A tyrosine sits in a loop at one edge of this binding site, between a glutamine and a proline. Beside it run strands rich in isoleucine, proline and other nonpolar residues. The site belongs to our target, an MD-2-related lipid-recognition domain-containing protein from an annelid.

Target sequence, possibly one domain of the protein: VKRVVIPGCETTDICILTRGHNASFEIDFIPSETVSSATAVVHGIIDHIPVPFGIDNPNACVKSGLTCPLEAGKFYTYTTTLFIKEQYPALRLIVKWELQDSAKKDILCILLGAEIR

Starting design, a 79-residue minibinder: DELEEFVISELAGEGFPVEFKIEGKTATLTVLNDVDDYFTVQYLVIRKALKELRKRGVTEIIVRDKNGNEVDRIDLSRQ

Computed backbone of the complex, before any changes:
Amino acid sequence: VKRVVIPGCETTDICILTRGHNASFEIDFIPSETVSSATAVVHGIIDHIPVPFGIDNPNACVKSGLTCPLEAGKFYTYTTTLFIKEQYPALRLIVKWELQDSAKKDILCILLGAEIR
Amino acid sequence: DELEEFVISELAGEGFPVEFKIEGKTATLTVLNDVDDYFTVQYLVIRKALKELRKRGVTEIIVRDKNGNEVDRIDLSRQ
């Protein structure tokens, strides 16, 4: 992972996620291997327990700024939008965002401190 | 079972009618209403029952929709 960009969160340790609003993520990376498929897998870590967090588009090869296959050694930007649902609890958590290949091996993994408000 | 009844009662009070059964190392949470995702109900189980579930030796929670299909799993064995 070369860079993670979240508008409004670029310089803070804790990113504020506001219920009823979208949060946008940009992740710049260079894959070490050819990537034929990429699946986004997201967890909210609460009390050290990774709790599955559903996202609208887990297929990172479509509508995410990527077109598979990805070439090893080339620069890519993965983009995604997460809608923060009103029914989510107000809490602090660690967001674990992975892109996984077809063998469920991590293409990238980021950990982001966040607070749902 | 007191822990099963506690979880059922607490989640119903939060607006989530559920079935909850503990069998060995596995607890099964069945969410009986329609929800568009399962994060909040899973969070509530963790907040309300993680310590007691671990005392029982439970290492995972299987989350099912109202039709009985597995939708998520929570691994409780992490530290």

The binder meets the site mainly through its second helix, helped by the preceding loop and the region around its fourth strand. Each variant is made from the best design so far, the incumbent, and compared with it. All structures and effects on binding described here come from computational prediction, and none from laboratory measurement.

## Variant 1: D37N/T40V/Q42I

In the starting binder, Asp37 forms a salt bridge with target Lys85 and a hydrogen bond with Tyr88. Binder Thr40 hydrogen-bonds to the backbone of target Gln87, and binder Gln42 rests on target Val51. The predicted outcome of D37N/T40V/Q42I is a complex about as stable as before, so the incumbent stays.

Asn37 keeps the hydrogen bond without the salt bridge, Val40 leans on target Tyr88, and Ile42 still meets Val51. Gains and losses may be cancelling.

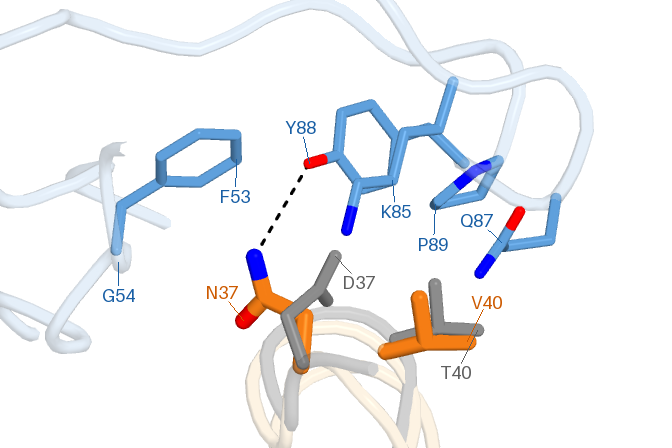
D37N and T40V near target Lys85, Gln87, Tyr88 and Pro89, with old side chains gray, new ones orange and target residues blue. The close-ups each come from a single predicted structure, whose polar contacts are dashed; a bond that most other predictions lack is treated as absent in the text.

## Variant 2: I74F

I74F enlarges a binder strand residue that only grazes target Ile49, Pro50 and Pro52. The binder is predicted to hold the target less tightly.

Phe74 settles against Pro52, but binder Leu76 loses contact with target Ile49. The bulky ring may disturb the packing around it.

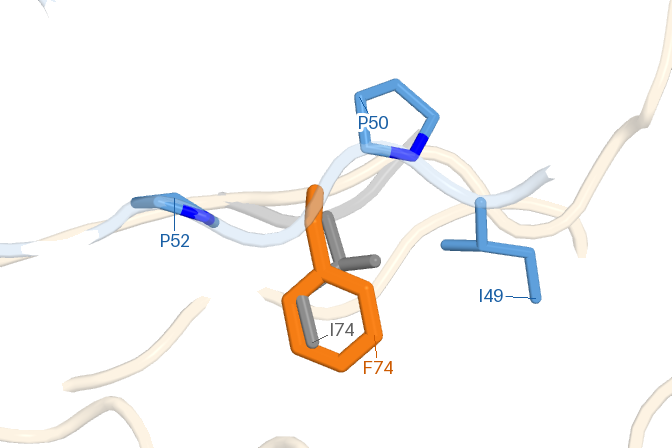
I74F beside target Ile49, Pro50 and Pro52.

## Variant 3: R78L

R78L replaces an arginine in the binder's tail that has no lasting contact with the target. If tested, it is expected to come out roughly level with the incumbent, and it is not kept.

Leu78 reaches target Pro50 while binder Thr40 slips off target Pro89, perhaps an even trade.

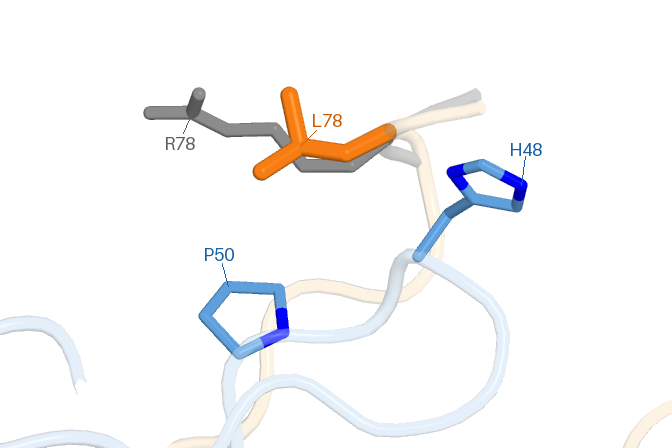
R78L near target His48 and Pro50.

## Variant 4: D37N/Q42L/D72M

Binder Asp37 touches target Lys85 and Tyr88, while binder Gln42 and Asp72 lie against target Val51 and Pro52, respectively. In the prediction, D37N/Q42L/D72M destabilizes the complex.

The new side chains still touch Tyr88, Val51 and Pro52, but position 37 loses its salt bridge and hydrogen bond. Binder Phe39 also exchanges target Tyr88 for Gly44 and Leu93. No one change can be blamed.

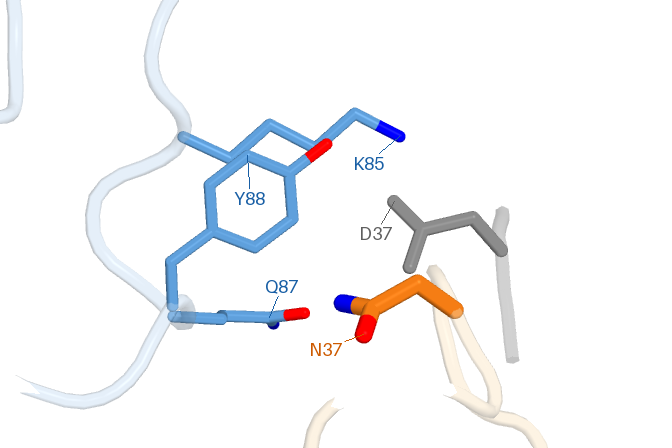
D37N with target Lys85, Gln87 and Tyr88.

## Variant 5: D37Q/D72L/R78N

D37Q/D72L/R78N alters the binder's aspartate at target Lys85 and Tyr88, its aspartate at target Pro52, and its free tail arginine. By the prediction, this probably leaves it binding far less tightly.

The binder cannot be placed reliably on the target, so there are no new contacts to interpret.

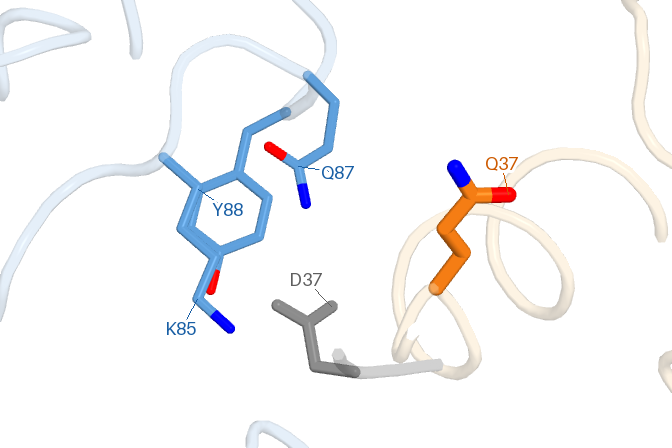
D37Q laid onto the incumbent's pose, near target Lys85, Gln87 and Tyr88.

## Variant 6: D37N

D37N alone removes the charge from the binder aspartate that pairs with target Lys85 and hydrogen-bonds to Tyr88. In a test, it is expected to come out ahead, and it becomes the incumbent.

Asn37 simply rests against Tyr88, which binder Phe39 no longer touches, and binder Asp36 gains a backbone hydrogen bond to target Lys85. A neutral amide may be cheaper to pull out of water here than a carboxylate. The same change appears in variants 1 and 4, suggesting that its companions there offset the benefit.

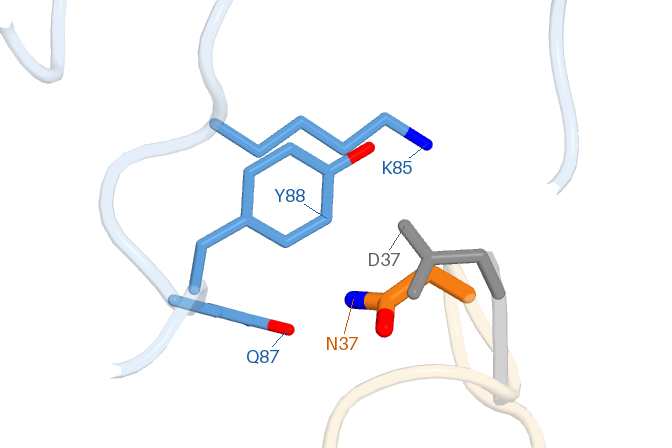
D37N beside target Lys85, Gln87 and Tyr88.

## Variant 7: Y43M/L50A/R73D

Binder Tyr43 nestles among target Ile46, Pro89 and Leu91. Binder Leu50 covers target Ile49, and binder Arg73 skims target Pro52. The computed outcome of Y43M/L50A/R73D is a strongly destabilized complex.

Met43 keeps the tyrosine's partners and adds target Val51, but Ala50 hardly reaches Ile49. Binder Phe39 loses target Ile46, and binder Arg47 loses its salt bridge to target Asp47. Thinner nonpolar packing is a plausible cause, though the three changes cannot be separated.

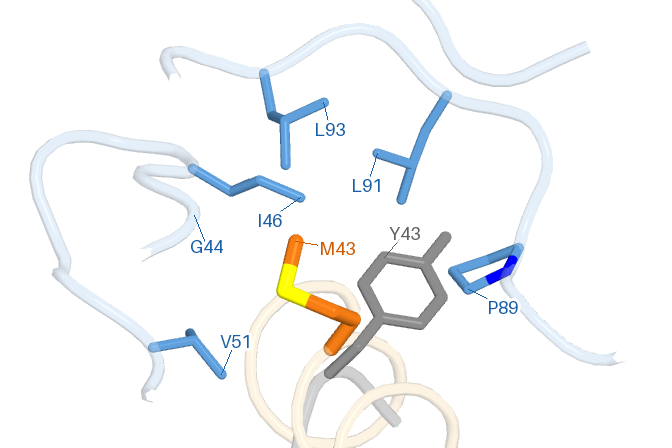
Y43M among target Ile46, Val51, Pro89 and Leu91.

## Variant 8: F39Q

F39Q puts a polar amide in place of the binder ring that contacts target Ile46, Val51, Phe53 and Pro89. This probably leaves the binder much more weakly attached, according to the prediction.

No dependable arrangement of the complex emerges. Glutamine likely makes a poor substitute for a broad, flat ring among these oily side chains.

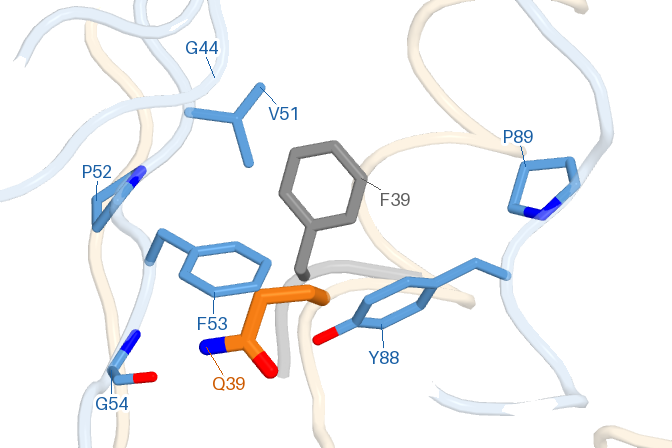
F39Q with target Val51, Phe53, Tyr88 and Pro89.

## Variant 9: E2L/E52Q/D72E

Binder Glu2 and Glu52 make no consistent target contact, while Asp72 lies on target Pro52. If E2L/E52Q/D72E is tested, it is expected to finish ahead of the incumbent. All three changes are carried forward with D37N.

Leu2 and Gln52 stay out of the interface, Glu72 still touches Pro52, and binder Gln42 gains a hydrogen bond to that proline's backbone. The longer glutamate may let this edge settle better, but the other two changes could also contribute.

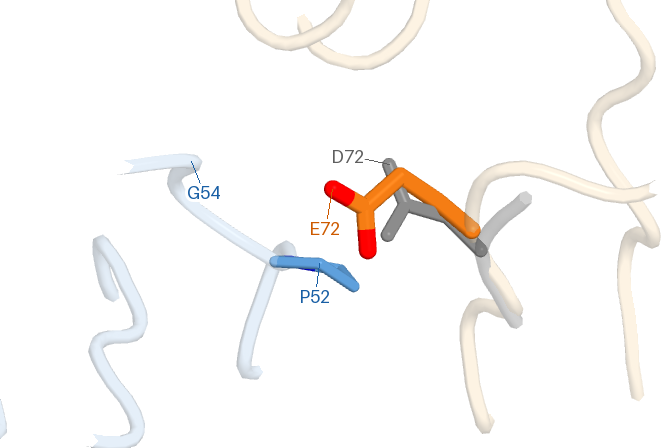
D72E near target Pro52 and Gly54.

## Variant 10: D36W/L50N/R78H

Binder Asp36 touches target Gln87 and makes the backbone hydrogen bond to Lys85. Binder Leu50 sits on target Ile49, and binder Arg78 now brushes target His48. D36W/L50N/R78H is predicted to destabilize the complex severely.

The binder's placement becomes uncertain. Crowding by tryptophan or a polar group facing Ile49 could be responsible.

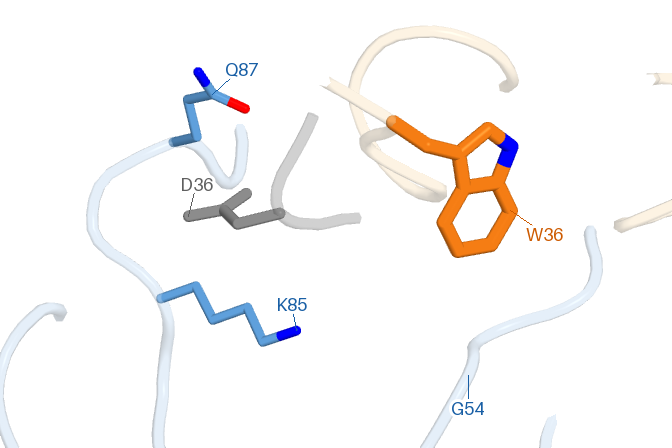
D36W laid onto the incumbent's pose, near target Gly54, Lys85 and Gln87.

## Variant 11: Q42I

Q42I replaces the binder glutamine that lies on target Val51 and hydrogen-bonds to the backbone of Pro52. The modelled binder probably grips less tightly.

Ile42 keeps Val51, but its side chain cannot make the hydrogen bond, and binder Asp36 loses its bond to target Lys85. Binder Phe39 and Ile46 pick up extra packing, which apparently does not repay those polar losses.

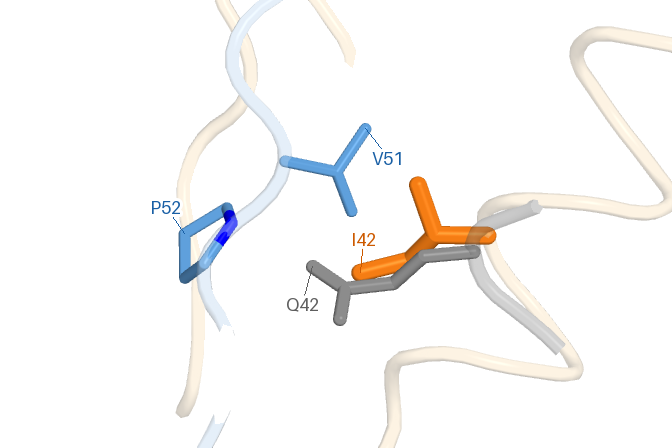
Q42I beside target Val51 and Pro52.

## Variant 12: V45I/E72N/D75K

On the binder, Val45 has no regular target partner, Glu72 meets target Pro52, and Asp75 grazes target Ile49 and Pro50. In a test, V45I/E72N/D75K is expected to finish about level with the incumbent, which stays.

Asn72 still meets Pro52, and binder Ile46 takes over from Leu76 against target Ile49. A negative charge at position 72 seems dispensable, at least in this combination.

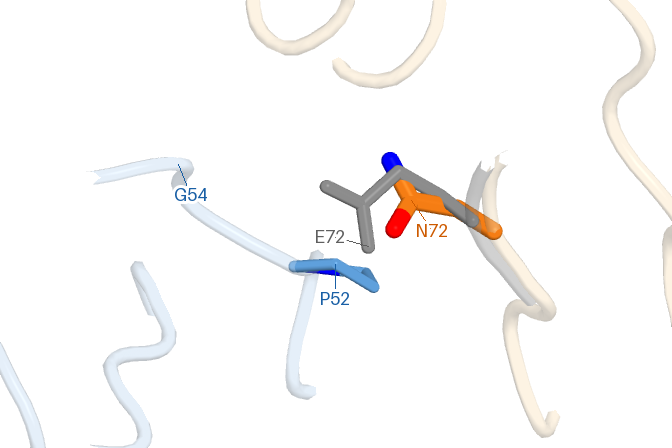
E72N near target Pro52 and Gly54.

## Variant 13: V35T/L50F/R54L

Binder Leu50 presses on target Ile49, while binder Val35 and Arg54 lightly touch target Gln87 and Ile49, respectively. The predicted outcome of V35T/L50F/R54L is a less stable complex.

Thr35 and Leu54 lose those light contacts, while Phe50 spans target Asp47 and Ile49. The binder's loop even gains a salt bridge to target Lys85 and a hydrogen bond to the Gln87 backbone. The contacts do not explain the decline.

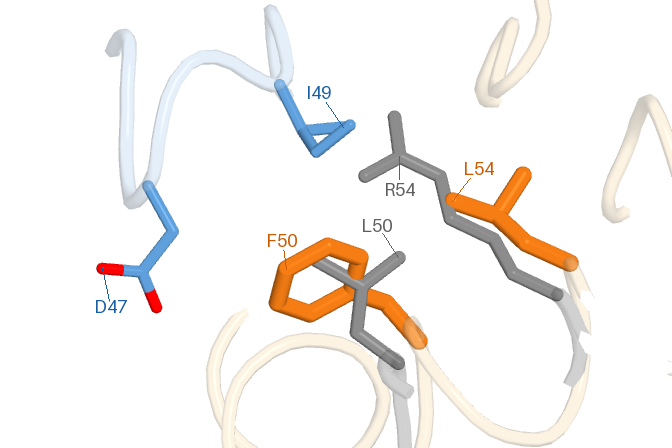
L50F and R54L with target Asp47 and Ile49.

## Variant 14: I74V

I74V trims the binder isoleucine at the fringe of target Ile49, Pro50 and Pro52. Predicted binding stays about as tight, and the change is not adopted.

Valine skims the same residues. Alongside I74F, this suggests a position that tolerates a smaller side chain better than a larger one.

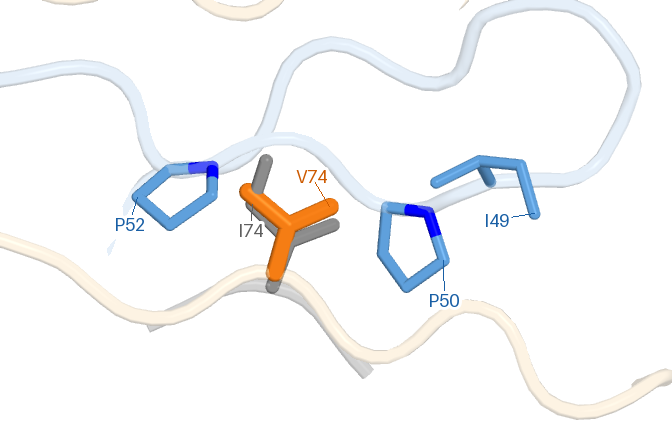
I74V beside target Ile49, Pro50 and Pro52.

## Variant 15: D36Y/F39Y/Y43M

D36Y/F39Y/Y43M changes the binder's aspartate at target Lys85 and Gln87, plus both rings that share target Ile46 and Pro89. If tested, it is expected to fall far behind the incumbent.

The prediction offers no trustworthy binding position. Burying the hydroxyl of Tyr39 in nonpolar surroundings may be costly, but that change is not isolated here.

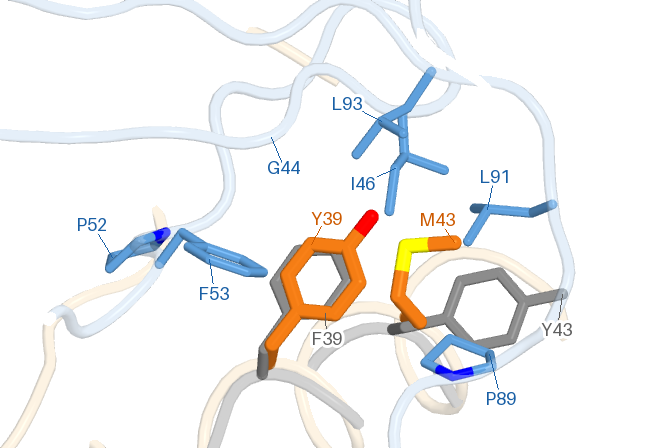
F39Y and Y43M laid onto the incumbent's pose, among target Ile46, Phe53, Pro89 and Leu91.

## Variant 16: F39M

F39M swaps the binder ring lying against target Ile46, Val51, Phe53 and Pro89 for a flexible nonpolar chain. The computed outcome is a greatly destabilized complex.

The binder finds no well-defined seat. Since both methionine and glutamine fare badly here, the site probably needs the ring's shape and rigidity as well as its oiliness.

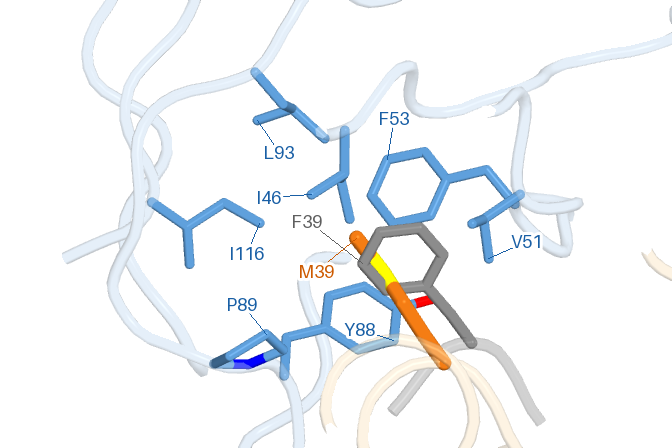
F39M among target Ile46, Val51, Phe53 and Pro89.

## Variant 17: R64K

R64K changes an arginine on the binder's third strand, away from the interface. The binder is predicted to hold on about as tightly, so the incumbent remains.

Lys64 keeps the positive charge and also stays clear of the target, which likely explains the indifference.

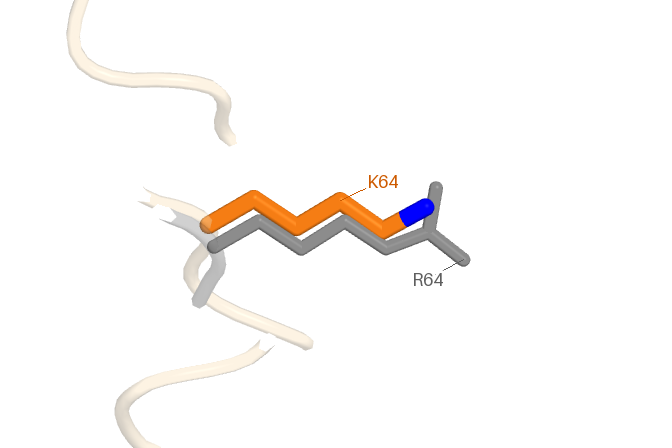
R64K, with no target residue close enough to be drawn.

## Variant 18: D36N/I46T/R54K

Binder Asp36 engages target Lys85 and Gln87. The binder's Ile46 brushes the target's Ile46, Asp47, Ile49 and Val51, and binder Arg54 just reaches target Ile49. If D36N/I46T/R54K is tested, it is expected to trail the incumbent by a wide margin.

The modelled complex is too uncertain to reveal why. Even modest substitutions can apparently be costly in combination.

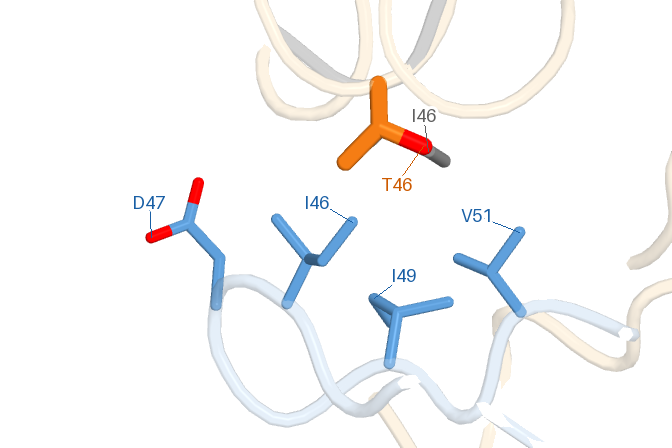
Binder change I46T laid onto the incumbent's pose, near target Ile46, Asp47, Ile49 and Val51.

## What this target wants

The best design is variant 9, which carries E2L/D37N/E52Q/D72E and is predicted to bind far better than the starting design.

Final sequence: DLLEEFVISELAGEGFPVEFKIEGKTATLTVLNDVDNYFTVQYLVIRKALKQLRKRGVTEIIVRDKNGNEVERIDLSRQ

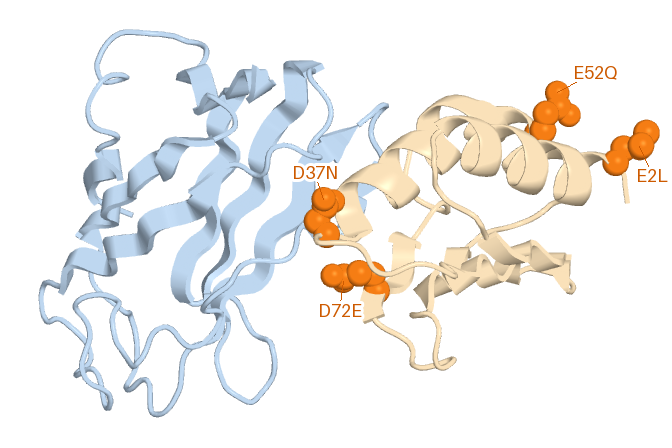
The whole final complex, with the target pale blue, the binder pale orange and the side chains of E2L/D37N/E52Q/D72E as orange spheres.

The predictions favor a helix that lays nonpolar side chains across the site. The clearest requirement is phenylalanine at binder position 39, against target Ile46, Val51, Phe53 and Pro89. Binder Tyr43 extends that patch to target Leu91, while binder Leu50 and Leu76 cover target Ile49. These three look worth keeping, although none is changed alone.

Around this core, the predictions favor polar residues on the binder: neutral Asn37 against target Tyr88, Asp36 and Thr40 hydrogen-bonding to the loop that holds target Lys85 and Gln87, and Gln42 reaching the backbone of target Pro52. Glutamate at binder position 72 suits that proline, and asparagine appears acceptable too.

They argue against replacing binder Phe39, making position 42 nonpolar, or putting a bulky ring at 74. Every combination that alters binder Asp36 or Leu50 also falls behind. Extra contacts alone are a poor guide, since neither added packing nor a salt bridge to target Lys85 reliably improves predicted binding.